# Designing a minibinder for a Massilia eburnea chalcone isomerase domain protein

The target is a chalcone isomerase domain-containing protein from Massilia eburnea, possibly just one domain of it. The site combines a loop between two strands, a neighbouring helix and nearby arginine-bearing loops. The binder is a helical miniprotein of 89 residues.

Target sequence: MASPTWRDEVPDALVVGRGEMRWLGFRIYRAVLWGDRQPFDPGSKFALQLTYYRSISRDRLVNTSMDEMRRIGSAPRDEVGQTRWRSLLQGAFVDVQPGDQLTGVSIPGYGMRFYHGEKQLADISDPVLAKAFFDIWLNEKSRDPELRSQLLGKSP

Starting binder: MKEFEEEYKELQEYFKKNPKEAEEIRKSYEEELKKAGEKRAKRIRALLSLVDGKEDPELFEEFAGVLNEKEREIFVFRAKEVIEILEEQ

Modelled complex:
Amino acid sequence: MASPTWRDEVPDALVVGRGEMRWLGFRIYRAVLWGDRQPFDPGSKFALQLTYYRSISRDRLVNTSMDEMRRIGSAPRDEVGQTRWRSLLQGAFVDVQPGDQLTGVSIPGYGMRFYHGEKQLADISDPVLAKAFFDIWLNEKSRDPELRSQLLGKSP
Amino acid sequence: MKEFEEEYKELQEYFKKNPKEAEEIRKSYEEELKKAGEKRAKRIRALLSLVDGKEDPELFEEFAGVLNEKEREIFVFRAKEVIEILEEQ
Repeated sequence: MASPTWRDEVPDALVVGRGEMRWLGFRIYRAVLWGDRQPFDPGSKFALQLTYYRSISRDRLVNTSMDEMRRIGSAPRDEVGQTRWRSLLQGAFVDVQPGDQLTGVSIPGYGMRFYHGEKQLADISDPVLAKAFFDIWLNEKSRDPELRSQLLGKSP
Repeated sequence: MKEFEEEYKELQEYFKKNPKEAEEIRKSYEEELKKAGEKRAKRIRALLSLVDGKEDPELFEEFAGVLNEKEREIFVFRAKEVIEILEEQ
């Protein structure tokens, strides 16, 4: 069975913006936001493609994602809901090495899909989780407002 | 706070053990320094002393002093994350 690539999900994708996750000069990953239209519409189909500079464990990727969604206030308040979201994200991520790409595709009204390079890792049919997840980078409460600006094509 | 100093010293040790990465980061800040106003330049010089691995209590106090309490809390949080990532290599 052939796995689709993320490019099949967002045909004729165009770069909305690109940036780096950095802190104190430490480079963690670079990011590209791919959209299907200009101006960018977060309610449309898009892909967020991360290319890592560091080895990062799957567990750390999941934990960081859950922490950010909780901080922004978009995660479920109850333990059962948080456990469910954690489990779904654990199926969507892998350990990454320098140079690895993880790409998340937002599919409006449906949810999201995840790719490691060209291999699909997960198909999550939960639009609330998908919104919360991509808001880690795209919400005004993102902990990295410069990266958010770069991804949205607003950075100099 | 005690955590702030601990994380500062852990980063300082990292830079001393990783001179190539320290040099890359130093170069990036030196470029920013050329464009910086007085207040930002003061912060960048404090960061450069950390990147250079200079063990000087006055430089530490200057670095702590260019940050307000909220910024020091953010520094601790972000430093712990980055240090953990760096240690997982």

All structures and binding effects here are computed, not measured, and may be mistaken. Each design mutates the best binder so far, called the reference, and is compared with it.

## Helix 5 across the site

The first design changes valine 82 to isoleucine, in the binder's helix 5, and ranks about the same. Either side chain rests against the target's Trp23 and Phe26, while the binder's Leu11 and Ala79 lose touch with Trp23. The extra carbon seems to buy nothing overall, so valine stays.

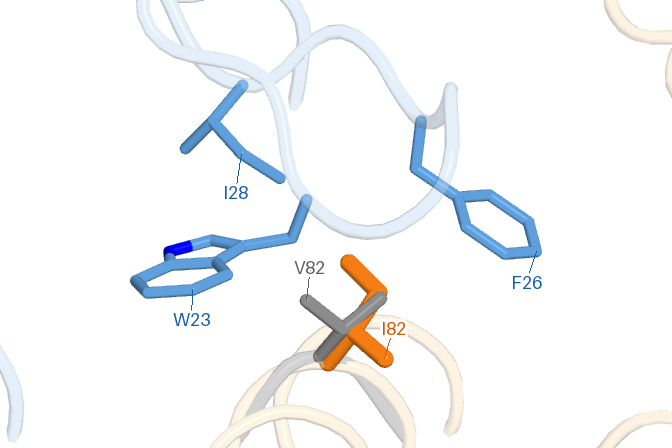
Valine 82 to isoleucine near Trp23, Phe26 and Ile28, with the old side chain gray, the new one orange and target residues blue. In every panel, a dashed line is a polar contact in that particular model; the text goes by what most predictions agree on, which may be fewer bonds.

Mutating arginine 78 to methionine is predicted to boost binding. The arginine lies against target Trp23 but brings its positive charge close to target Arg143. Methionine touches both, plausibly keeping the nonpolar contact without the repulsion. Nearby, binder Phe77 reaches Arg143, and binder Glu81 trades its salt bridge to Arg143 for one to target Arg60, plus a hydrogen bond to target Thr64. This becomes the reference.

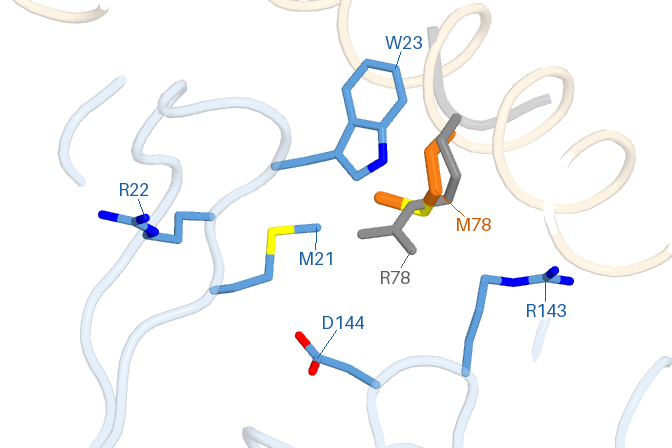
Arginine 78 to methionine, with target Met21, Arg22, Trp23, Arg143 and Asp144.

Next come glutamate 81 to glutamine and leucine 86 to aspartate, a pair predicted to bind far worse. Gln81 keeps the hydrogen bond to target Thr64 but cannot form the salt bridge to Arg60. Asp86 gives up leucine's contact with target Phe26, and binder Ile85 comes away from Arg54 and Arg60. A carboxylate is a poor substitute for leucine beside an aromatic ring, though this design cannot separate the two mutations.

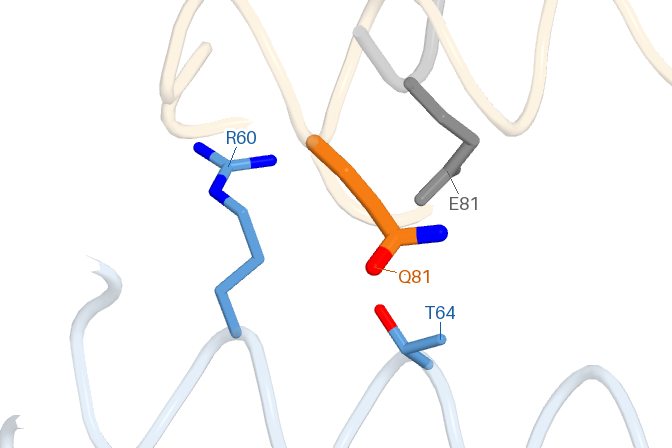
Glutamate 81 to glutamine, with target Arg60 and Thr64.

On its own, leucine 86 to arginine ranks far worse. The modelling cannot place this binder reliably, so there are no new contacts to read. My inference is that a charge is unwelcome where leucine meets target Phe26.

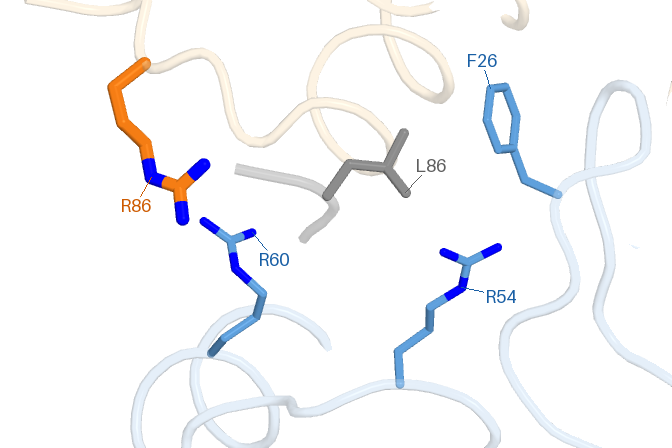
Leucine 86 to arginine, overlaid on the earlier design's pose, with target Phe26, Arg54 and Arg60.

With phenylalanine 77 to tyrosine, predicted binding is essentially unchanged. The ring leaves target Arg143 and hydrogen bonds to Glu68, while binder Glu81 switches its salt bridge from Arg60 back to Arg143. It looks like an even trade, and phenylalanine is kept.

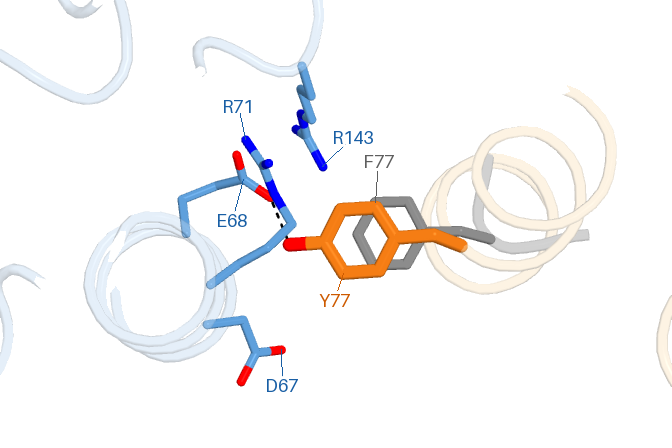
Phenylalanine 77 to tyrosine, with target Asp67, Glu68, Arg71 and Arg143.

The design combining phenylalanine 77 to aspartate with methionine 78 to tyrosine is expected to be a weaker binder. Tyr78 keeps methionine's contacts with target Trp23 and Arg143 and adds Met21, but Asp77 only grazes Arg143. Replacing a ring with a short acid near the target's acidic Asp67 and Glu68 may be the cost, although neither mutation is isolated.

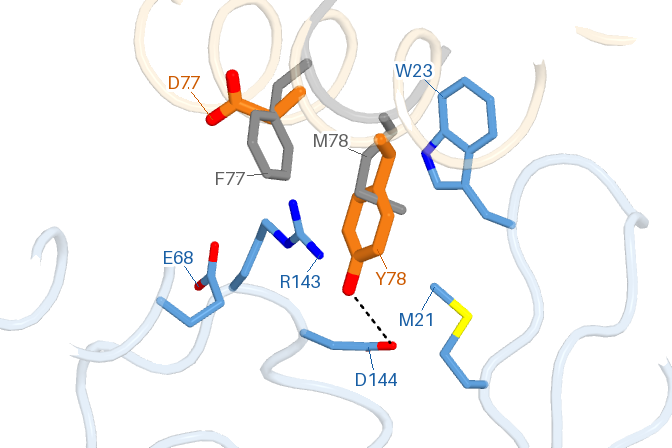
Methionine 78 to tyrosine and phenylalanine 77 to aspartate, with target Met21, Trp23, Glu68, Arg143 and Asp144.

## Around the target's strand-connecting loop

Changing phenylalanine 15 to methionine in helix 1, along with phenylalanine 75 to leucine in helix 5, is predicted to diminish binding greatly. Met15 still meets target Phe26, but Leu75 loses the contact with Trp23 and only brushes Leu24. The binder's Leu11 and Ala79 also leave Trp23, and its Leu47 leaves Leu24. Despite new contacts elsewhere, removing both rings probably reshapes the pocket holding the loop.

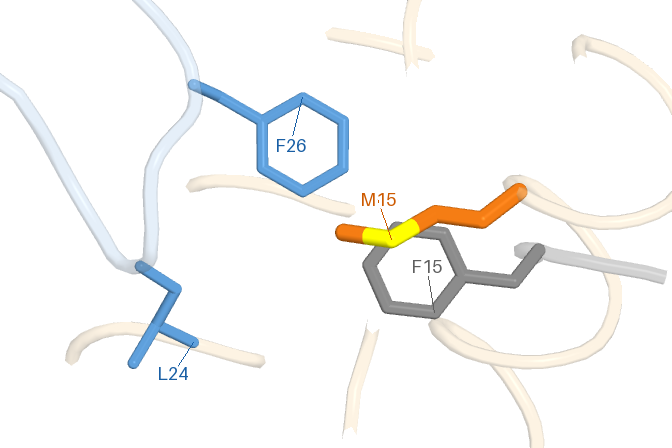
Phenylalanine 15 to methionine, with target Leu24 and Phe26.

In helix 2, serine 28 to arginine ranks worse. The serine makes only glancing contact with target Arg22. Arginine gains a hydrogen bond to the backbone of target Gly25 but sits close to both Arg22 and Arg27, and that repulsion likely outweighs the bond.

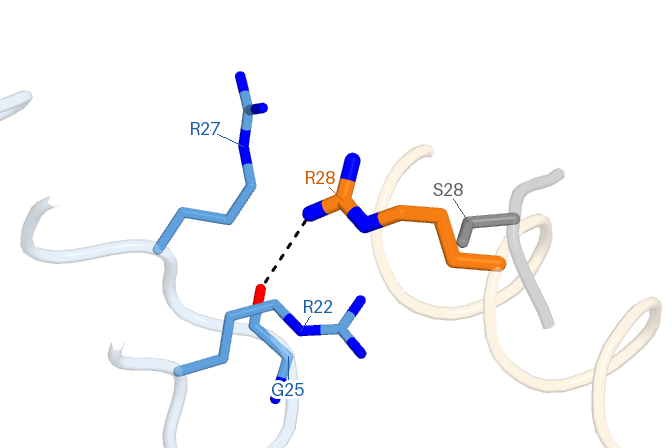
Serine 28 to arginine, with target Arg22, Gly25 and Arg27.

## Helix 5 and the target's helical face

Mutating glutamate 84 to phenylalanine gives a design predicted to bind worse. Glutamate both lies along target Arg60 and forms a salt bridge with it. The ring keeps the touch but offers no polar partner, which probably matters here, and binder Ile85 loses Arg60 too.

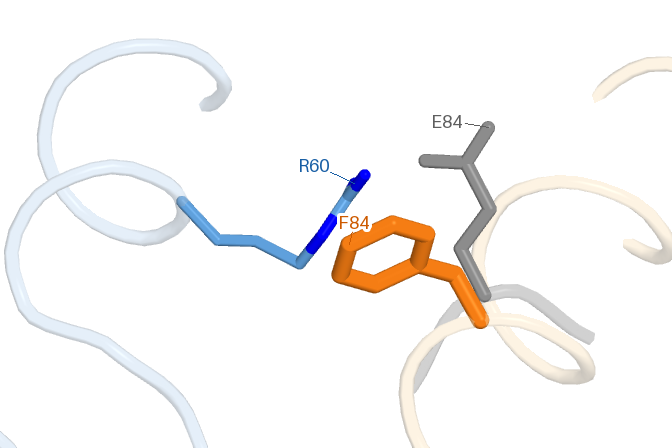
Glutamate 84 to phenylalanine, with target Arg60.

Taking glutamate 84 to tryptophan is expected to make a much weaker binder. Again the ring touches target Arg60 without a salt bridge and Ile85 loses contact, but now binder Glu88 also loses its own salt bridge to Arg60. The bulkier ring may be crowding out its neighbours.

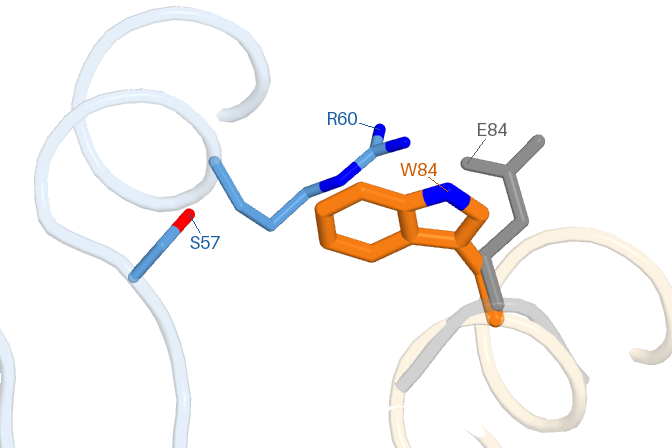
Glutamate 84 to tryptophan, with target Ser57 and Arg60.

The design with glutamate 81 to isoleucine ranks better. Glutamate has a salt bridge to target Arg60 and a hydrogen bond to Thr64, but also sits near the like-charged Asp67. Isoleucine simply rests on Thr64, and binder Phe77 gains contacts with target Asp67, Glu68 and Arg71. Removing the repulsion and letting that ring settle seem worth more than the lost polar bonds. Ile81 joins Met78 in the reference.

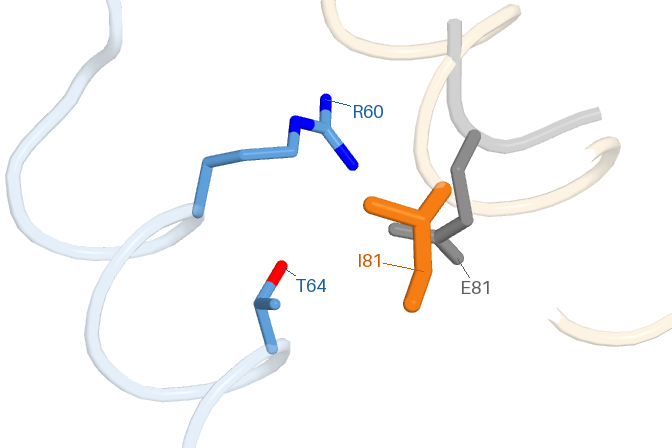
Glutamate 81 to isoleucine, with target Arg60 and Thr64.

On this new reference, phenylalanine 77 to tyrosine again ranks about level. Tyrosine hydrogen bonds to target Glu68 and keeps Arg143, but gives up the ring's broader contact with Asp67, Glu68 and Arg71, while binder Ile81 leaves Thr64. The new bond apparently just offsets the losses, and phenylalanine stays.

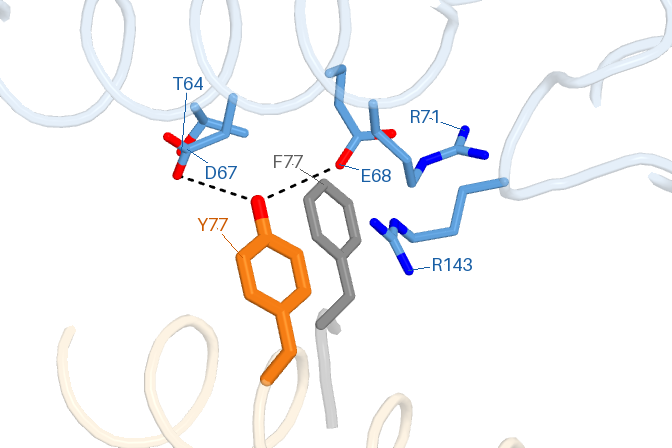
Phenylalanine 77 to tyrosine, with target Thr64, Asp67, Glu68, Arg71 and Arg143.

Swapping alanine 79 to proline is predicted to bind far worse. Alanine tucks against target Trp23, whereas the mutant yields no trustworthy arrangement of the complex. Proline lacks the backbone NH needed for helical hydrogen bonding, so it probably distorts helix 5.

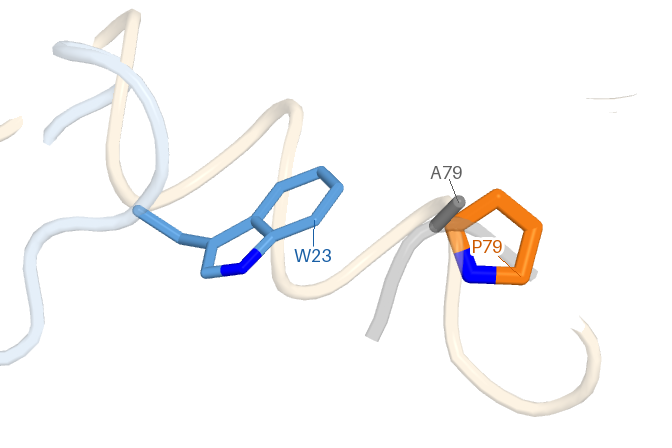
Alanine 79 to proline, overlaid on the earlier design's pose, with target Trp23.

For glutamate 84 to glutamine, the ranking hardly moves. Glutamine still lies along target Arg60 and replaces the salt bridge with a hydrogen bond. Taken with the aromatic mutations, this suggests the position needs a slim polar partner for Arg60 more than a charge. Glutamate is retained.

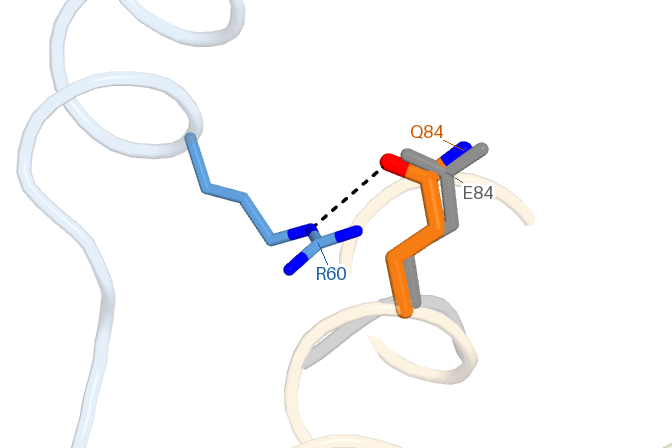
Glutamate 84 to glutamine, with target Arg60.

## Helices 1 to 3 and the Leu24 side of the loop

Two helix 3 mutations, lysine 39 to glutamate and leucine 47 to isoleucine, are together expected to give a stronger binder. Position 39 has no lasting target contact either way, and Ile47 meets target Leu24 just as leucine does. Binder Tyr29 gains a contact with target Arg22. A subtly better fit or more favorable overall charge could be responsible, but the contacts don't settle which mutation helps. Both enter the reference.

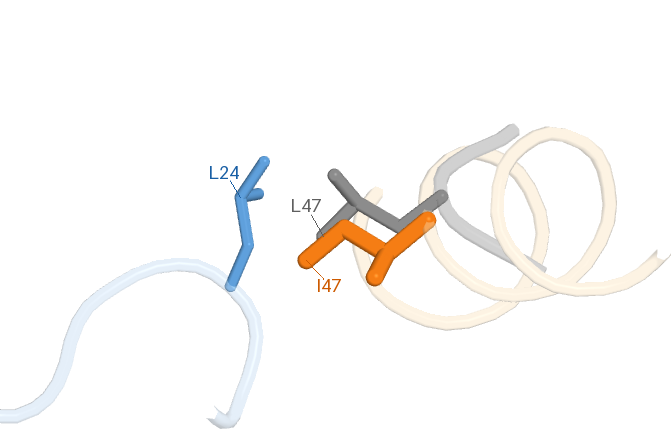
Leucine 47 to isoleucine, with target Leu24.

Shortening tyrosine 29 to threonine, in helix 2, ranks far worse. Tyrosine spans target Arg22, Leu24 and Gly25 and hydrogen bonds to the Gly25 backbone. Threonine keeps none of this, presumably because it cannot reach, and binder Ser28 loses its hydrogen bond to Arg22.

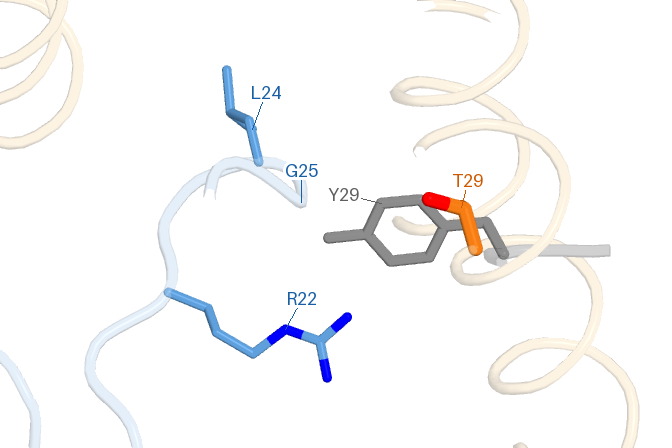
Tyrosine 29 to threonine, with target Arg22, Leu24 and Gly25.

Changing isoleucine 47 to proline is predicted to diminish binding sharply. Proline still touches target Leu24, but binder Ser28 and Tyr29 both lose Arg22, and Tyr29 moves its backbone hydrogen bond from Gly25 to Leu24. A disturbed helix 3 probably shifts how the loop sits against helix 2.

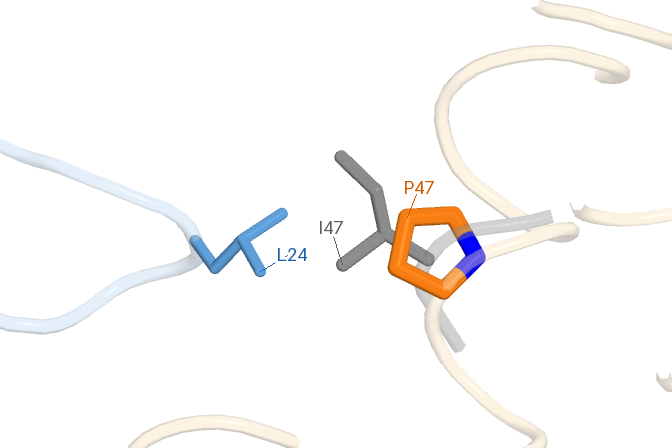
Isoleucine 47 to proline, with target Leu24.

Pairing tyrosine 14 to methionine in helix 1 with leucine 50 to tyrosine in helix 3 ranks much worse. Tyr50 makes fuller contact with target Leu24 than leucine does, but Met14 loses target Phe26, as do the binder's Phe15 and Glu21. Either the missing ring or the added bulk could be unseating Phe26.

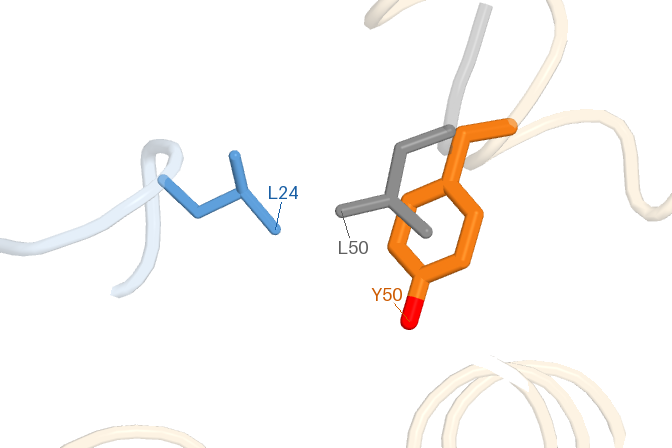
Leucine 50 to tyrosine, with target Leu24.

## What this target wants

The best design carries lysine 39 to glutamate, leucine 47 to isoleucine, arginine 78 to methionine and glutamate 81 to isoleucine. It ranks far better than the start, and its interface is predicted with confidence.

Final binder: MKEFEEEYKELQEYFKKNPKEAEEIRKSYEEELKKAGEERAKRIRAILSLVDGKEDPELFEEFAGVLNEKEREIFVFMAKIVIEILEEQ

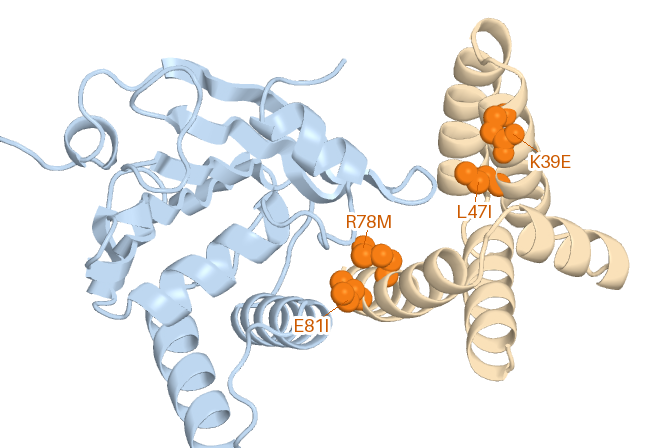
The final complex, with the target pale blue, the binder pale orange and side chains that differ from the start as orange spheres.

The predictions favor a largely nonpolar pocket around the target's Trp23, Leu24 and Phe26. On the binder, that means keeping the rings of Tyr14, Phe15 and Phe75 (changed only in paired mutations), a small Ala79, and aliphatic side chains at 11, 25, 47, 82 and 86. Tyr29 supplies the reach and hydrogen bond that hold the loop's edge.

Along helix 5, they favor phenylalanine or tyrosine at 77, methionine at 78 between target Trp23 and Arg143, and isoleucine at 81 against target Thr64. Position 84 suits glutamate or glutamine facing target Arg60, with Ile85 alongside.

They disfavor arginine at 28 or 78 beside the target's own arginines, a charge at 86, aromatic bulk at 84, and proline at 47 or 79. A salt bridge is not automatically worth keeping either: at 81, close to target Asp67, the nonpolar side chain is predicted to bind better.